Side-chain choices in a minibinder against a clostridial PBP domain

A tyrosine stands out on one helix of the target, a PBP domain-containing protein from Clostridium, offering a ring for packing and a hydroxyl for hydrogen bonding. The binder that covers it is a two-helix miniprotein of 71 residues. All structures and outcomes described here are computed predictions, plausible but untested by experiment.

Target sequence: MKKKRLKTLWLIFSITIAMLGVGCKKDAETKDQKPKNIRIICEDTVLPMVNDLVRDYNLNNDPVVTVESVDRESAFNKLKNSKVDILIGYVQSDNKEIDSEMLAYDSIGIIVNATNKVNSIGTSDLKKIYTGNIVNWEKLKGESKTIVPVAFKNIMNSVQYEFNIKIMDTPVKEQMSSNMQYVGSIEEMKNFVAQNKNAIGFMPGQWYNKESVFLKLNGIDITTSNLKNKLYSLRFPIQMCYSKEKKDSLKELFQYFKSEDCKKIIRKYCIEAF

Starting binder: SEEDIELIEALIKATVRLTKSIEQIIEKHNKAGLKGKPFSDDNEELIEWLLSHIAYNIKSIGILIEKIKKE

Predicted complex (target, then binder):
């Protein structure tokens, strides 16, 4: 049934795409020219990986690359207005002058406090926690303590959006647990769970540290093998977006992104794309 | 509520972006001389991911409209 729906939606969007016409070509006068400073923008979702990539690139290359973190909509607007050169993250292009390429595949981990004895959760029980249908850790063979579900306040935050698509399948606040806590950033999510023994939250796998514990999801760990083999279900693409007119001037940086040096860094956080 | 209407607007904007992303994948595929041939495994997965987001957005907009009607 799900494949039949996907094929139906594909057909509908093919008709829509046919009406959008051809983008206007502008002559690109600058070719084979390196930009003097390359500005990368992203959400905090991919910031640990992107910071390391930028640091590594800057050790051995001119020009100097910088990275800035903002919300997804602001990042996309800055790219569209040529305020930055590259956007990296869980993003989609809506502009014919912007191109995208696959960079990596990431995960979302389900985090609990390090003192929590629960080590695995099913997606059905995870949904029940966030809807308030499971309210005590003892229902999951934990201590008899009230669960504190934590989520991102901005429903269009990339991590919250992916969680909603895969786990909740509803945007309606009134269907959520009355005990829900909301945070504004991944740093706040991580800190809240680290400081609250009964909290459960979620964050990108690349934000992992030893203060929090990732649960197995449906009995599956976040590992390179489980992500490569698509066994861990909260797996999704990371793309890079850039202006088509800038593609040639960013050629050396794109060659770096395909290099073994870059892939070694990506593997510290997630899985490289081919 | 006003918050619900703002969410509907955001979901519509996101759906437009998702549609344009699929168009770009198709354009790249055709420009590579692959028109009529299967997508790569990576592009197939990306298209399925994009379509699943569109499906979620459309369902969510419907749910929110029904909620607003009951208000």
């Amino acid at each position: 049934m799900k494949k039949k729906r996907l094929k139906t939606l594909w057909l509908i969007f093919s008709i829509t795409i046919a009406m959008l016409g051809v983008g206007c070509k502008k002559d690109a006068e600058t070719k084979d020219q390196k930009p003097k400073n390359i500005r990368i923008i992203c959400e905090d979702t991919v910031l640990p990986m992107v910071n390391d990539l930028v640091r590594d690139y800057n050790l051995n290359n001119d020009p100097v690359v910088t990275v800035e973190s903002v919300d997804r909509e602001s990042a996309f607007n800055k790219l569209k207005n040529s305020k930055v050169d590259i956007l990296i993250g869980y993003v989609q292009s809506d502009n014919k002058e912007i191109d995208s390429e696959m960079l990596a595949y990431d995960s979302i981990g389900i985090i609990v406090n390090a003192t929590n004895k629960v080590n695995s959760i099913g997606t059905s029980d995870l949904k029940k926690i966030y809807t308030g249908n499971i309210v005590n850790w003892e229902k999951l063979k934990g201590e008899s303590k009230t669960i504190v579900p934590v989520a991102f306040k901005n429903i269009m935050n990339s991590v919250q959006y992916e969680f909603n698509i895969k786990i909740m399948d509803t945007p309606v606040k009134e269907q959520m647990s009355s005990n829900m806590q909301y945070v504004g950033s991944i740093e706040e999510m991580k800190n809240f769970v680290a400081q609250n023994k009964n909290a459960i939250g979620f964050m990108p796998g690349q934000w992992y540290n030893k203060e929090s514990v990732f649960l197995k999801l449906n009995g599956i760990d976040i590992t390179t093998s489980n992500l490569k083999n698509k066994l861990y279900s909260l797996r999704f693409p990371i793309q890079m977006c850039y202006s088509k007119e800038k593609k040639d001037s960013l050629k050396e940086l794109f060659q770096y992104f395909k290099s073994e040096d870059c892939k070694k860094i990506i593997r510290k956080y997630c899985i490289e794309a081919f | 509520s006003e918050e619900d209407i703002e969410l509907i607007e955001a979901l519509i904007k996101a759906t437009v972006r998702l549609t344009k992303s699929i168009e770009q994948i198709i354009e790249k595929h055709n420009k590579a001389g692959l028109k009529g041939k299967p997508f790569s495994d990576d592009n197939e997965e990306l298209i399925e991911w994009l379509l699943s987001h569109i499906a979620y957005n459309i369902k969510s907009i419907g749910i929110l409209i029904e909620k607003i009607k009951k208000e």

That tyrosine is target Y161, and binder H53, Y56 and N57 gather around it. Each mutant is compared with the baseline, the best design so far, and only beneficial mutants are carried forward.

W49K replaces a tryptophan on the binder's second helix that rests against target E162 and P237 and hydrogen-bonds to E162. The mutant is predicted to be deleterious. Lysine keeps the P237 contact and bonds to the backbone of target R235, but it leaves E162 and sits near target K166, while binder L46 loses target M102. Repulsion between the two lysines may contribute to the penalty.

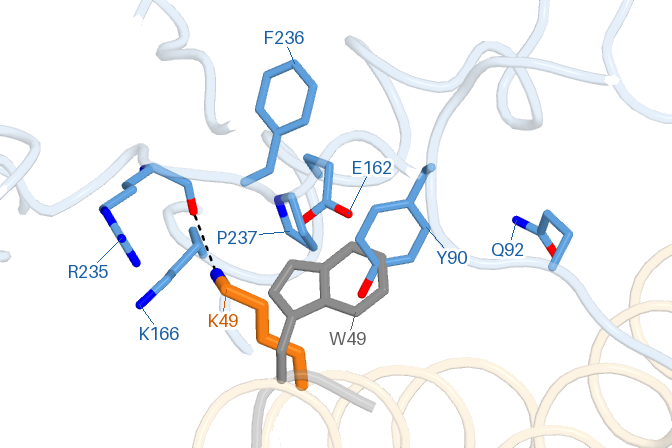
W49K, with the old side chain in gray, the new one in orange, and target residues including E162, K166 and P237 in blue. Dashes in these pictures mark polar contacts in a single prediction; a bond that most other predictions lack is treated as absent in the text.

W49R exchanges the same tryptophan for arginine. This time the prediction is neutral. Arginine forms a salt bridge with target E162 and lies against F236 and P237. A positive charge seems tolerable here when it finds an acidic partner.

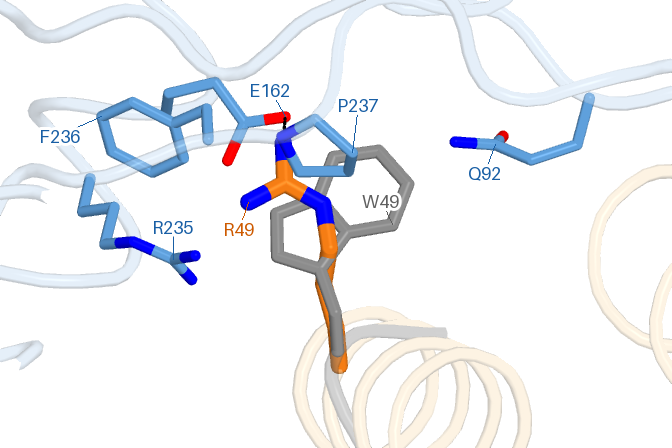
W49R beside target E162, F236 and P237.

L51Y changes a second-helix leucine that has no consistent contact with the target. It is predicted to be neutral. The tyrosine finds no lasting partner either, which probably explains the indifference.

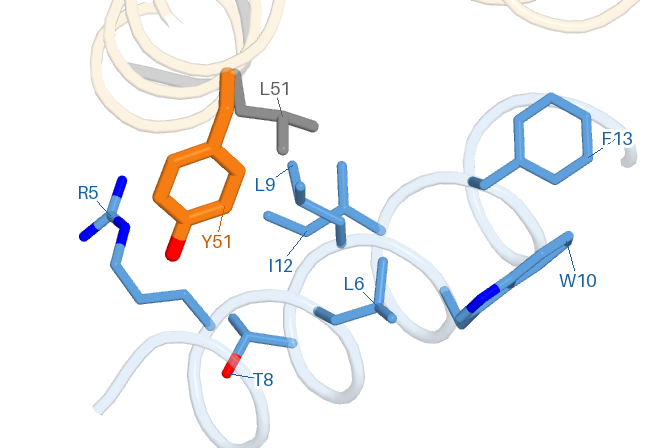
L51Y with target L9, W10 and F13.

K28M+E45Q alters two salt-bridging residues: K28 on the first helix pairs with target D99, and E45 on the second with target K230 and R235. The predicted effect is deleterious. The mutant cannot be placed reliably on the target, so its contacts are unknown. Losing complementary charges is a plausible cause, though neither replacement can be blamed individually.

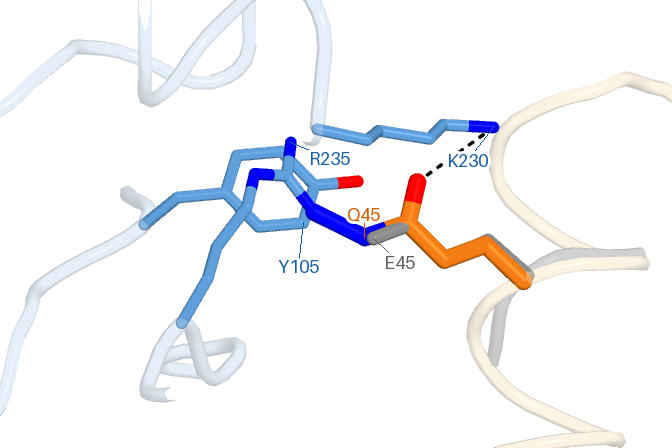
E45Q with target Y105, K230 and R235.

E23Q removes a charge from a first-helix position that does not regularly meet the target. The replacement is predicted to be neutral. Glutamine is equally unengaged, suggesting that this charge matters little to the interface.

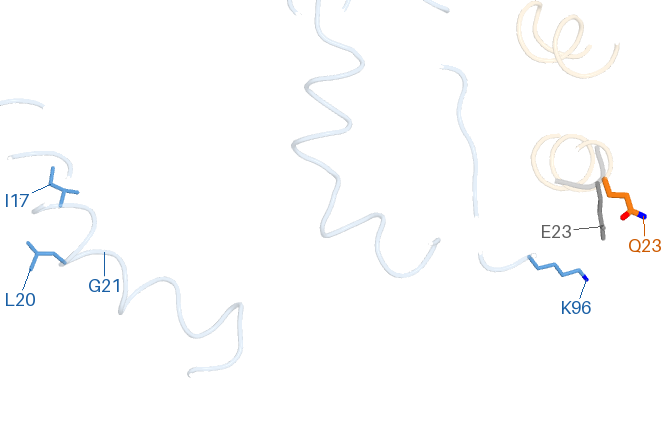
E23Q with target I17, L20, G21 and K96.

I26L swaps a first-helix isoleucine, also without a steady target partner, for its isomer. A neutral outcome is predicted. Leucine preserves the size and hydrophobic character and adds no persistent contact.

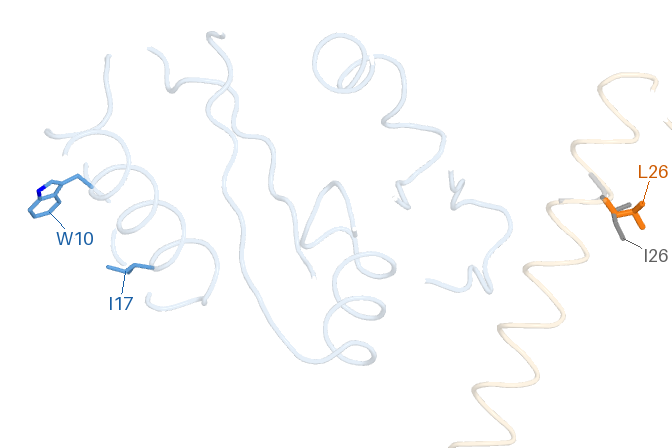
I26L with target W10 and I17.

L50S puts a small polar side chain in place of a second-helix leucine that leans on target Q92. It is predicted to be beneficial and becomes the baseline. Serine has no stable target contact of its own. Elsewhere, binder D42 gains a hydrogen bond to the backbone of target F274, and binder S21 loses one to the backbone of target S93. Removing hydrophobic bulk beside the polar Q92 may let the helices settle more comfortably.

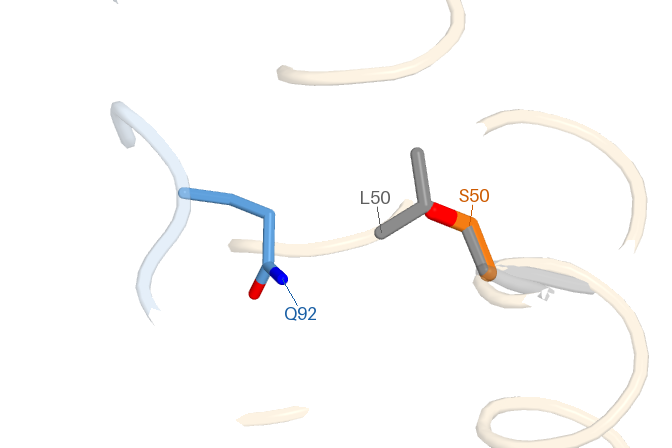
L50S beside target Q92.

K20H+Y56I changes both helices. Binder K20 touches target D94, while Y56 spreads across target Y161, N164, I165, D169, T170 and P171. Together the replacements are predicted to be beneficial, and both enter the baseline. Histidine lies along the target loop from S93 to K96 and hydrogen-bonds to the N95 backbone, whereas isoleucine retains only I165. Among other shifts, binder L11 reaches target P171 and binder S60 bonds to target T170. Broader coverage of the loop may offset the smaller footprint at position 56, but the two effects are not separated.

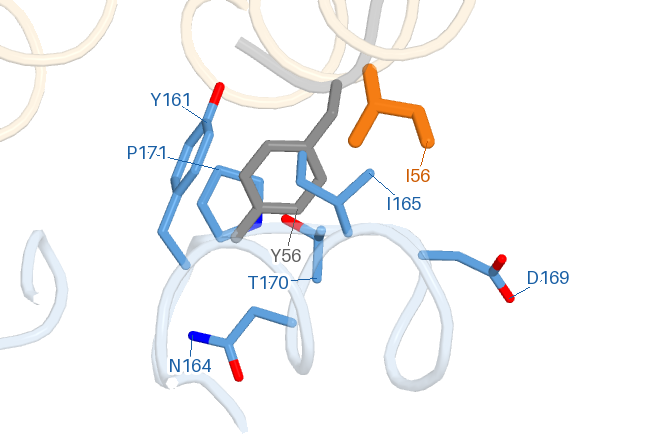
Y56I among target Y161, N164, I165, D169, T170 and P171.

H20R replaces the histidine that now follows target S93 to K96. The mutant is predicted to be neutral, so histidine stays. Arginine touches only target D94. Since the other loop contacts disappear without evident cost, they are an insufficient explanation for the preceding gain.

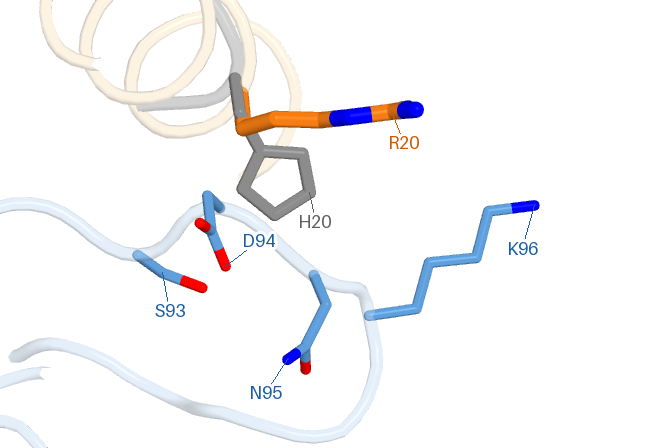
H20R beside target S93, D94, N95 and K96.

Q24M+D42E alters two hydrogen-bonding residues. On the first helix, Q24 bonds to the backbone of target I98. On the second, D42 nestles among target M102, Y105, A273 and F274, bonding to Y105 and the F274 backbone. This pair is predicted to be strongly deleterious. Methionine only grazes target D99 and K244, and glutamate keeps only M102. Binder K13 also loses a salt bridge with target E73, and binder L46 parts from target Q239. Methionine cannot reproduce an amide's hydrogen bonds, and glutamate may be too long for the aspartate's niche despite having the same charge. Either or both could be responsible.

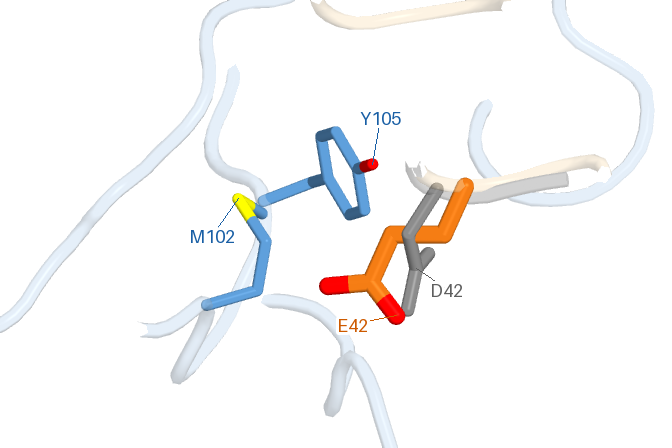
D42E with target M102 and Y105, the old binder superimposed on the new pose.

A14E+I56Y lengthens a first-helix alanine that just brushes target M156 and Y161, and restores tyrosine where isoleucine touches target I165. The combination is predicted to be beneficial and is carried forward. Glutamate forms a salt bridge with target R72, hydrogen-bonds to Q92 and rests against M156 and Y161. Tyrosine again covers target Y161, N164, I165 and D169. Charge pairing and fuller packing around Y161 probably help, although neither replacement can claim the credit alone.

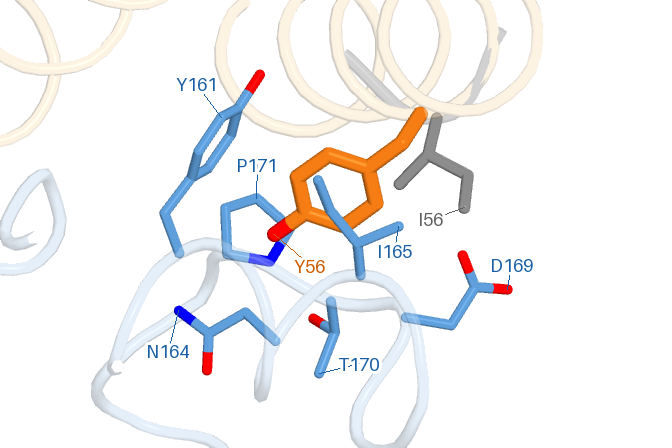
I56Y with target Y161, N164, I165 and D169, the old binder superimposed on the new pose.

W49N substitutes a short amide for the tryptophan, which in this baseline lies against target E162 and P237. The change is predicted to be neutral, and tryptophan remains. Asparagine makes only glancing contact with P237. The large ring therefore appears dispensable in this setting, and the earlier lysine penalty may reflect misplaced charge more than lost packing.

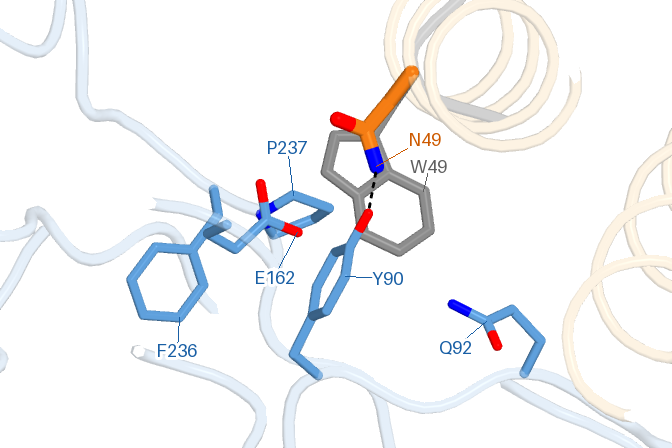
W49N with target Y90, Q92, E162, F236 and P237.

E71Q changes the binder's C-terminal residue, which lies beyond the second helix and has no regular target partner. Its predicted effect is neutral. Glutamine likewise stays free of the target, as might be expected at a loose chain end.

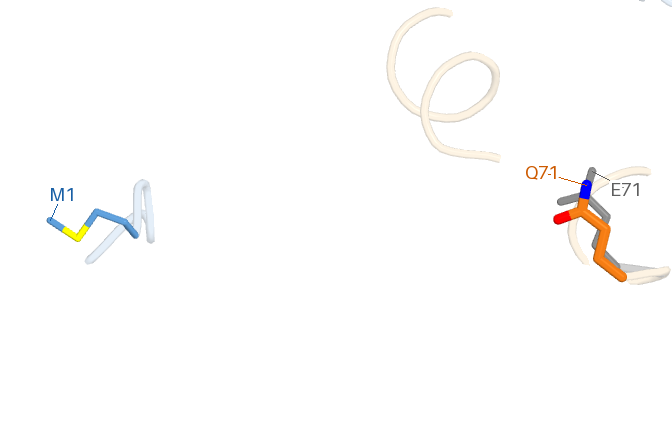
E71Q with target M1.

L18A shortens a first-helix leucine that presses against target Q92. The replacement is predicted to be beneficial and is kept. Alanine scarcely reaches Q92, and binder W49 gains packing against target Y90 and V91, although a few contacts are lost, including the bond from binder E14 to Q92. As with L50S, less bulk near this glutamine may allow a better fit nearby.

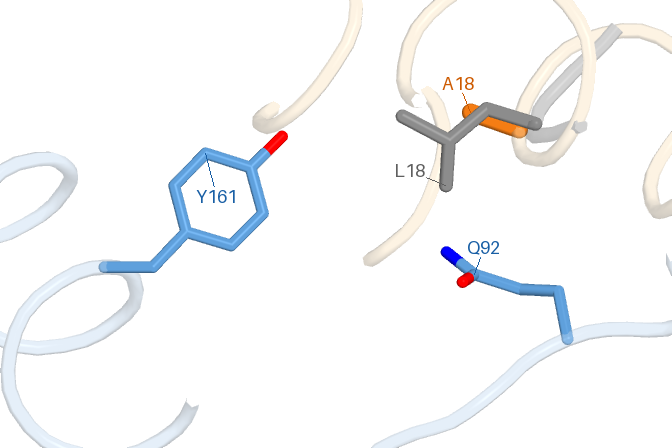
L18A beside target Q92 and Y161.

The best design overall is A14E+L18A+K20H+L50S, with tyrosine back at position 56. Relative to the start, this combination is predicted to be strongly beneficial, and its interface is modelled with confidence.

Final binder: SEEDIELIEALIKETVRATHSIEQIIEKHNKAGLKGKPFSDDNEELIEWSLSHIAYNIKSIGILIEKIKKE

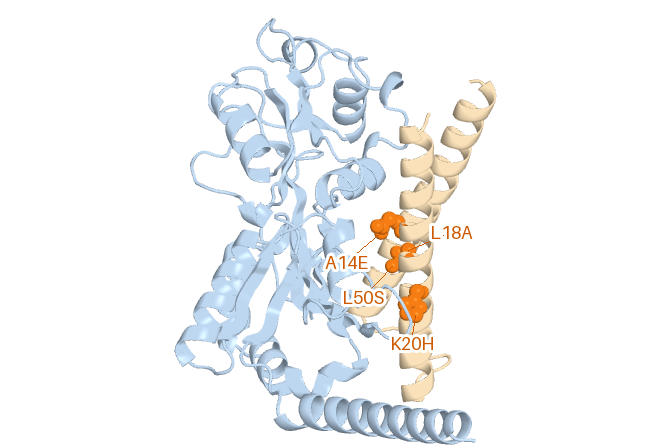
The whole final complex, with the target in pale blue, the binder in pale orange, and side chains that differ from the start as orange spheres.

The predictions favor a binder that surrounds target Y161 with E14, H53, Y56 and N57, with E14 also pairing with target R72. Binder L7, L11, L46 and L64 supply hydrophobic packing, while positions 18 and 50, both near target Q92, do better with small side chains than with leucine. Binder position 20 accepts histidine or arginine, and position 49 accepts tryptophan, arginine or asparagine. The replacements tried at binder positions 23, 26, 51 and 71 make little difference.

The predictions also favor keeping the binder's polar anchors: a positive charge at 28 for target D99, a negative one at 45 for target K230 and R235, and glutamine at 24 and aspartate at 42 for hydrogen bonds to the target backbone. The evidence for these comes from paired replacements. The changes to avoid are neutralizing 28 and 45 together, disturbing the hydrogen bonds at 24 and 42 together, and placing lysine at 49 beside target K166.